Interviewer: The target is a VOC domain-containing protein from a Gammaproteobacteria bacterium.

Target sequence: MTFKKLTPNLMVEDVAQSVVFYRDLLGFELLMAMRDERPVEELPVAGDKPLDWAMMQRDQVAFMFQQRNSLVEEIPVLDGCTIGASLTLYIALEGVDALYESLQGRADIIKPPQTSFYGRRELYLRDCNGYILALTEEVESE

Starting binder: REQLKLLKFLVVAIVQDDEESLEIFVEVFKSKGYDKEDLKIVLRNQLKKIKDPEMQEFIRFQLKNL

This is the structural model for those sequences.
């Protein structure tokens, strides 16, 4: 038995808003989107009609975003869940400080970059949906 | 609904370089009688983004047999 990759599917109220946030602030690329149970032929931008679902990727990291009602219809046990609660998403990357500088005045910074006692540069931000992202980078001593 | 779920897993299989699952999901999509144009849209969009020549060739094969 071999696990291969993890791709979180995040419940959101507004998929197009999530696409804009992750594309413009975090540099993710939109791979696919769906509207009314059909793939969108031309990939959406902010201000388009509501989307049911989207998948985005940057390098080795991928996320899916699914509109609340669409996801609840697919998985009814999720009805009544609070968006953004109960987890943090821990993302390893290179260039945490540069990312932080680019986000000034554009994102909800929970904690600016700080170096932990175990040697990681850590930035915490809240995305447009309320999900907490822990963006981290291993740093060299000396 | 089922179409949305199936197309979602199809894209996940592509991202994971899982040709076996991709082939299975394509066959299931066809057996359900969903609109082949939706599947073509997804496969063509993925073909534009994928860098792996082996996966590109596999997707082209799937498109040809639709």
């Amino acid at each position: 038995m071999t696990f291969k990759k993890l791709t979180p599917n995040l419940m959101v109220e507004d998929v197009a808003q999530s696409v804009v946030f992750y594309r413009d602030l975090l540099g993710f690329e939109l791979l696919m989107a769906m509207r009314d149970e059909r793939p969108v032929e031309e990939l959406p931008v902010a201000g388009d009609k509501p989307l049911d679902w989207a998948m985005m990727q940057r390098d080795q990291v991928a996320f899916m975003f699914q509109q609340r009602n669409s996801l609840v219809e697919e998985i009814p046990v999720l009805d009544g869940c609070t968006i953004g609660a109960s987890l943090t998403l821990y993302i390893a990357l290179e260039g945490v400080d540069a990312l932080y500088e680019s986000l000034q005045g554009r994102a909800d910074i929970i904690k600016p970059p700080q170096t932990s006692f175990y040697g990681r540069r850590e930035l915490y931000l809240r995305d447009c949906n309320g999900y907490i992202l822990a963006l981290t980078e291993e740093v060299e001593s000396e | 609904r089922e179409q949305l779920k199936l197309l979602k897993f199809l894209v996940v299989a592509i991202v994971q370089d899982d040709e076996e699952s991709l082939e299975i999901f394509v066959e299931v999509f066809k057996s359900k009688g969903y609109d082949k144009e939706d599947l073509k849209i997804v496969l063509r969009n993925q073909l534009k983004k994928i860098k792996d020549p082996e996966m590109q060739e596999f997707i082209r094969f799937q498109l040809k047999n639709l």

Designer: All structures and shifts in binding here come from prediction, not measurement.

Interviewer: The first candidate changes the binder's K to M at position 8. How does it fare?

Designer: It ranks about the same. Neither version settles into a reliable pose on the target, so the starting design remains the running best.

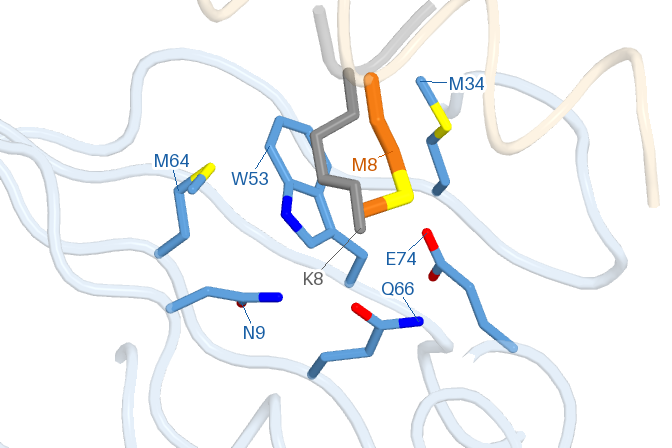
K to M at position 8 near target M34, W53 and E74, with the old side chain gray, the new one orange and target residues blue. The close-ups each come from a single predicted structure, whose polar contacts are dashed; the text goes by what most predictions agree on, which may be fewer bonds.

Interviewer: What about L to F at position 4?

Designer: That ranks better and becomes the running best. A credible pose appears, with F4, in the first helix, against target M34, E37, D52, W53 and Q66. The broad aromatic ring probably covers the methionine and tryptophan more fully than leucine can.

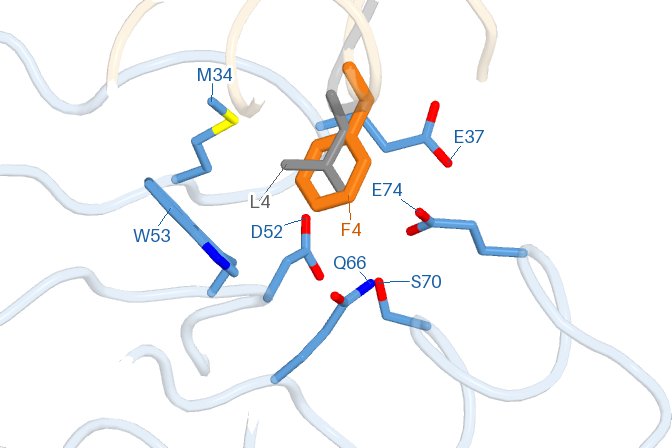
L to F at position 4, with target M34, E37, D52 and W53.

Interviewer: And K to R at position 5, with V to R at position 42?

Designer: The pair ranks worse and is dropped. Binder K5 rests on target E74, which arginine only grazes. In the third helix, R42 forms a salt bridge with target E41 and still meets P39, but gives up valine's contact with M32. Binder F4 also loses target D52 and Q66. The lost packing may outweigh the new charge pairs, though I can't separate the two changes.

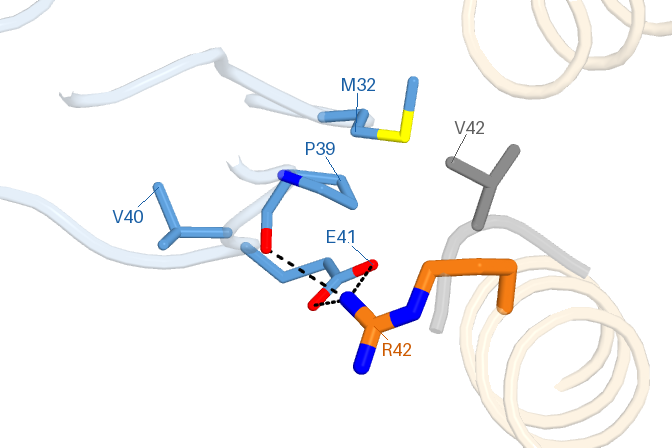
V to R at position 42, with target M32, P39 and E41.

Interviewer: How about I to Q at position 50?

Designer: The ranking hardly moves, so I50 stays. Neither side chain at this loop position keeps in contact with the target.

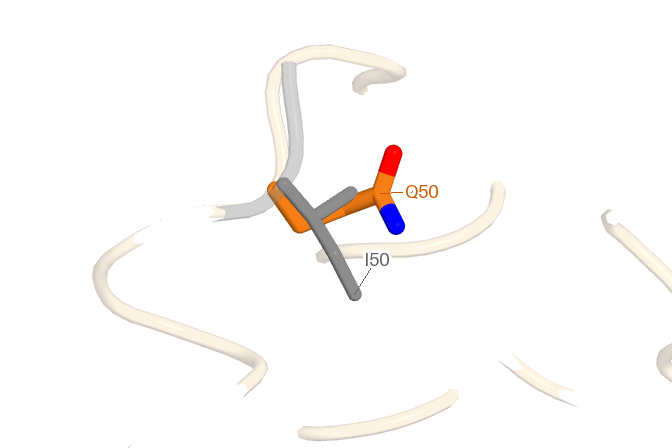
I to Q at position 50, with no target residue close enough to draw.

Interviewer: Next come R to S at position 1, N to R at position 45 and F to Y at position 61.

Designer: Together they are predicted to bind better, and all three carry forward. Position 1 trades a salt bridge with target E73 for hydrogen bonds to E37. In the third helix, R45 keeps asparagine's contacts with target M32 and the E41 backbone, loses the bond to V40, and reaches L43. Arginine's long stem and polar tip may suit that mixed surface. Position 61 stays off the interface, and no single change can take the credit.

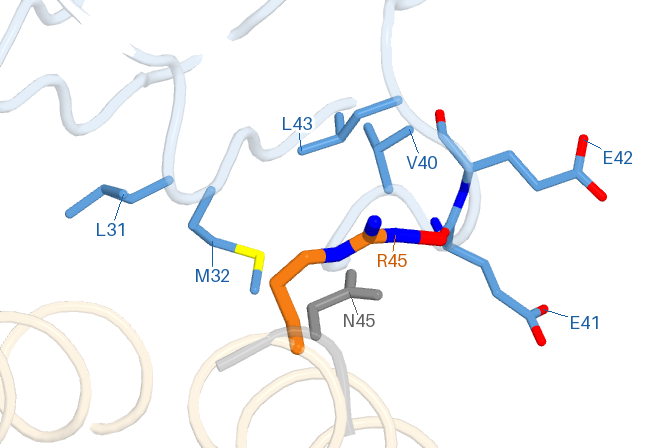
N to R at position 45, with target M32, V40, E41 and L43.

Interviewer: What does K to L at position 49 do?

Designer: It ranks about level, and K49 stays. Both side chains lie against target E29 and L31, but leucine cannot make the salt bridge to E29. Binder V15 gains contact with target L31, which might compensate.

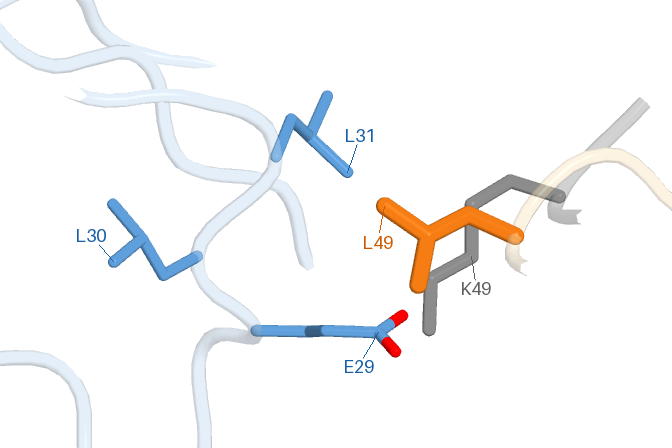
K to L at position 49, with target E29, L30 and L31.

Interviewer: Then F to E at position 4, with L to G at position 7?

Designer: This candidate ranks far worse and is discarded. There is no longer a dependable pose. Glutamate replaces the ring with a negative charge where target E37 and D52 could repel it. Glycine removes the side chain resting on target M34 and tends to destabilize helices. Either could be responsible.

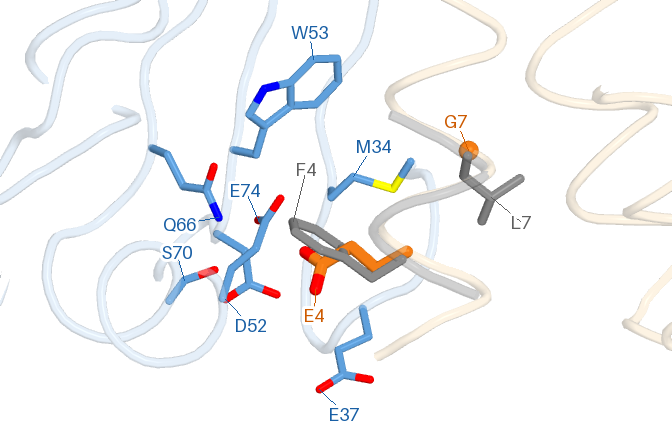
F to E at position 4 and L to G at position 7, with target M34, E37, D52 and W53.

Interviewer: And S to L at position 1, F to I at position 4 and I to V at position 41?

Designer: Predicted binding is far worse, so none is kept. The pose again becomes uncertain. Leucine lacks serine's hydroxyl for bonding to target E37, and valine shortens a side chain that lies on target P39 and E41. Given the earlier gain from F4 alone, I suspect the missing ring most, since branched isoleucine offers no flat face.

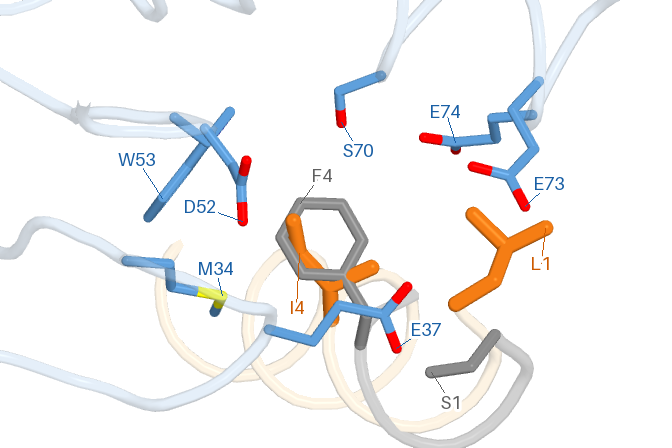
F to I at position 4 and S to L at position 1, with target M34, E37 and W53.

Interviewer: What happens with Q to L at position 46?

Designer: It ranks better, giving a new running best. In the third helix, glutamine hydrogen-bonds to the backbone of target L31, whereas leucine packs against that residue. Burying nonpolar surface seems to be worth more here than the bond.

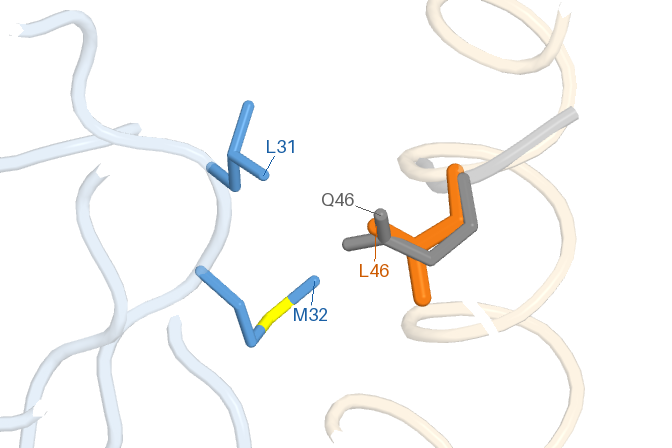
Q to L at position 46, with target L31 and M32.

Interviewer: How does E to D at position 54 compare?

Designer: It ranks much the same and isn't adopted. This fourth-helix position has no lasting target contact with either acid, and contacts elsewhere shift without net benefit.

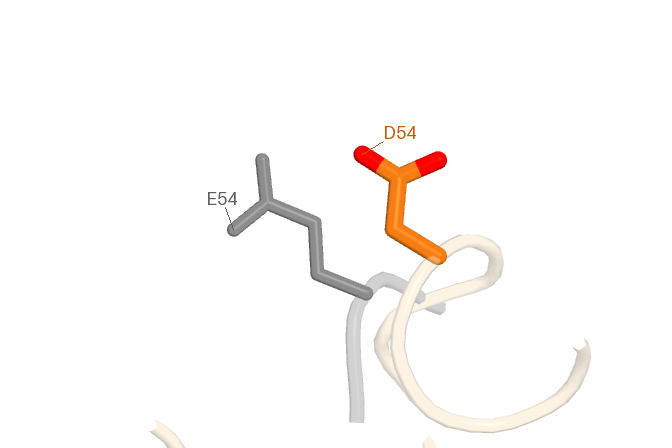
E to D at position 54, with no target residue near enough to show.

Interviewer: Now K to S at position 8, with L to A at position 46.

Designer: That is predicted to bind worse, so K8 and L46 remain. Binder K8 lies along target W53 and M64, hydrogen-bonds to Q66 and pairs with E74, while serine retains only W53. Alanine at 46 no longer reaches target L31. Both look too short, though their shares of the loss are unknown.

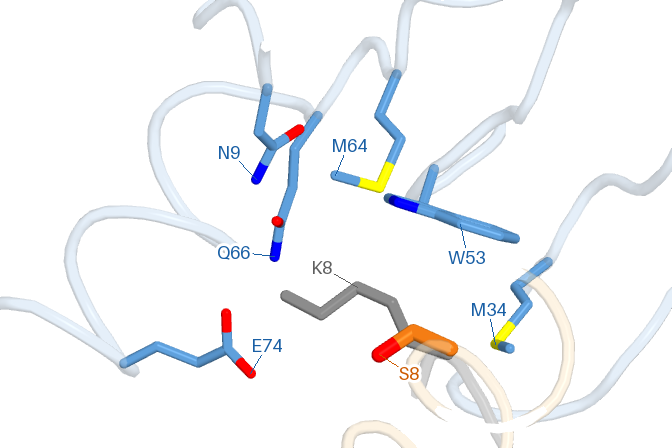
K to S at position 8, with target W53, M64, Q66 and E74.

Interviewer: What of L to I at position 10 and E to S at position 23?

Designer: The candidate ranks better and takes over as the running best. These positions, in the first and second helices, make no steady target contact before or after. Binder K8 gains target M34 and loses M64, and binder I41 loses target E41, but the contacts don't explain the improvement.

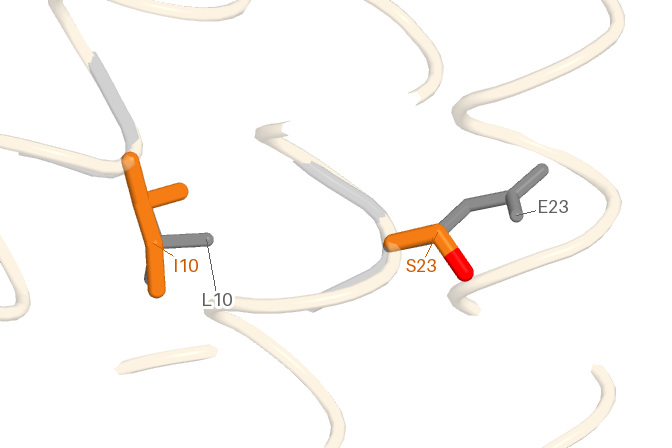
L to I at position 10 and E to S at position 23, with no target residue close enough to draw.

Interviewer: And V to F at position 15, with D to E at position 17?

Designer: They rank worse and are set aside. F15 extends from target M55 to Q57 and A62, but the longer acid at loop position 17 loses the salt bridge to target K5. Binder Q16 also loses its hydrogen bonds to target K5 and T7, and binder V11 leaves target M55. The ring may crowd the end of the first helix, or the acid may fit poorly.

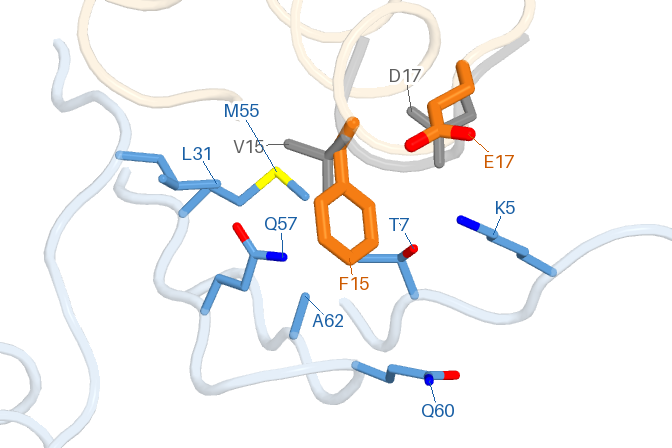
V to F at position 15 and D to E at position 17, with target K5, T7, M55, Q57 and A62.

Interviewer: What about Q to A at position 3?

Designer: Predicted binding is essentially unchanged, and Q3 stays. Although it neighbors binder F4, neither side chain here engages the target consistently.

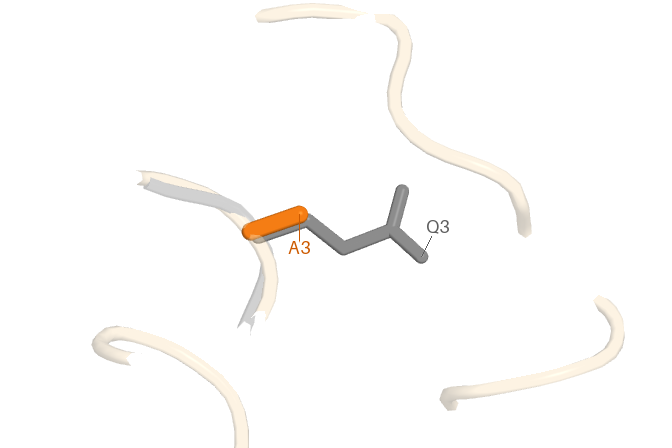
Q to A at position 3, with no target residue in drawing range.

Interviewer: Then F to L at position 4, D to E at position 35 and K to R at position 49?

Designer: The set ranks far worse and is not retained. Leucine keeps target M34 and E37 but loses D52 and W53. In the loop, E35 scarcely reaches target R38, with which aspartate forms a salt bridge. R49 keeps its bridge to target E29 and adds a hydrogen bond to Q57. Losing the ring is the likeliest cause, though the broken bridge may contribute.

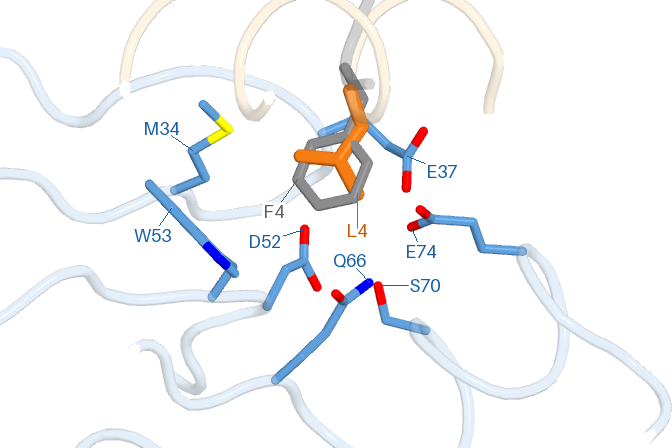
F to L at position 4, with target M34, E37, D52 and W53.

Interviewer: How does E to D at position 54 do on the present running best?

Designer: Again it ranks about the same, with neither acid holding on to the target. E54 stays.

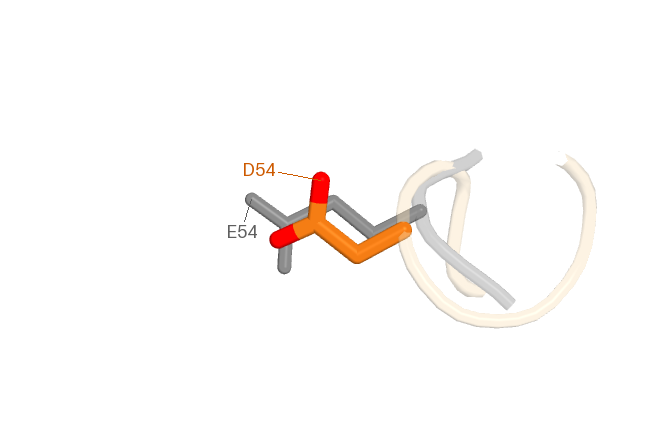
E to D at position 54, with no target residue close enough to appear.

Interviewer: And K to I at position 5, with V to P at position 12?

Designer: This pair is predicted to bind worse, leaving the running best in place. I5 still touches target E74 but has no positive charge to complement it. P12 adds target M55 to valine's contact with M64, yet proline lacks the backbone hydrogen a helix needs. I suspect strain in the first helix, as the contacts alone don't account for the drop.

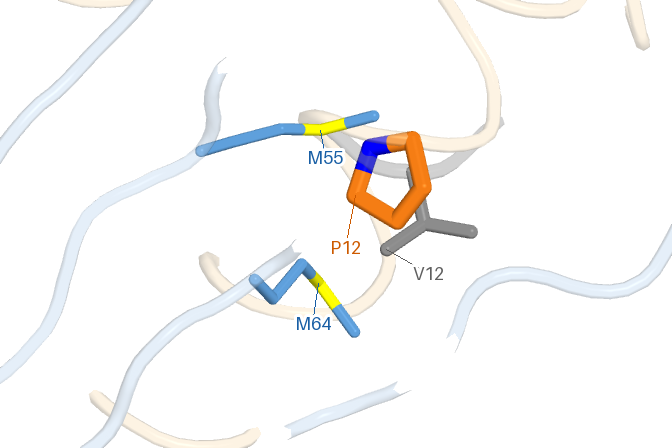
V to P at position 12, with target M55 and M64.

Interviewer: Which design comes out best overall?

Designer: The one carrying S1, F4, I10, S23, R45, L46 and Y61. It ranks far better than the start and has a confidently predicted interface.

Final binder: SEQFKLLKFIVVAIVQDDEESLSIFVEVFKSKGYDKEDLKIVLRRLLKKIKDPEMQEFIRYQLKNL

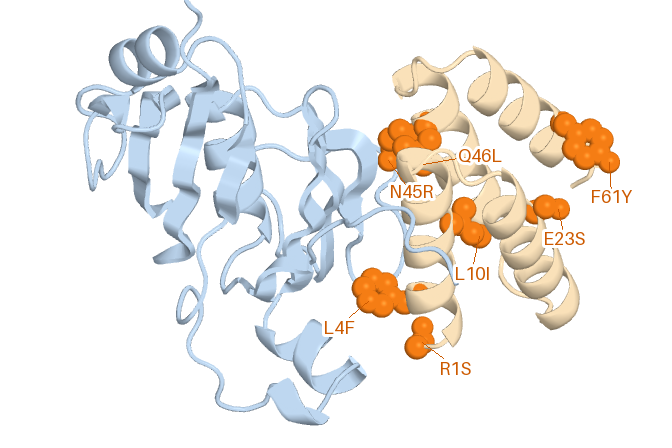
The final complex, with the target pale blue, the binder pale orange and side chains that differ from the start as orange spheres.

Interviewer: So what does this target want from a binder?

Designer: The predictions favor two helices covering the nonpolar residues on its strands. In the first, the clearest preference is aromatic F4 against target M34 and W53. Nonpolar L7, V11, V12 and V15 continue across target M32, M34, M55 and M64, while long, positive K8 reaches Q66 and E74. In the third helix, the favored design puts leucine at 46 on target L31, compact nonpolar I41 and V42 on target P39, and R45 across target M32 and the nearby loop backbone. Position 49 tolerates lysine or leucine.

Around the edges, binder S1 bonds to target E37, binder Q16 and D17 hold target K5, and binder D35 and D38 pair with target R38.

The predictions argue most strongly against giving up the ring at 4. With less certainty, because the changes come in groups, they also disfavor glycine or proline in the first helix, short side chains at 8 and 46, bulky ones at 15 and 42, replacing lysine at 5, and longer acids at 17 and 35.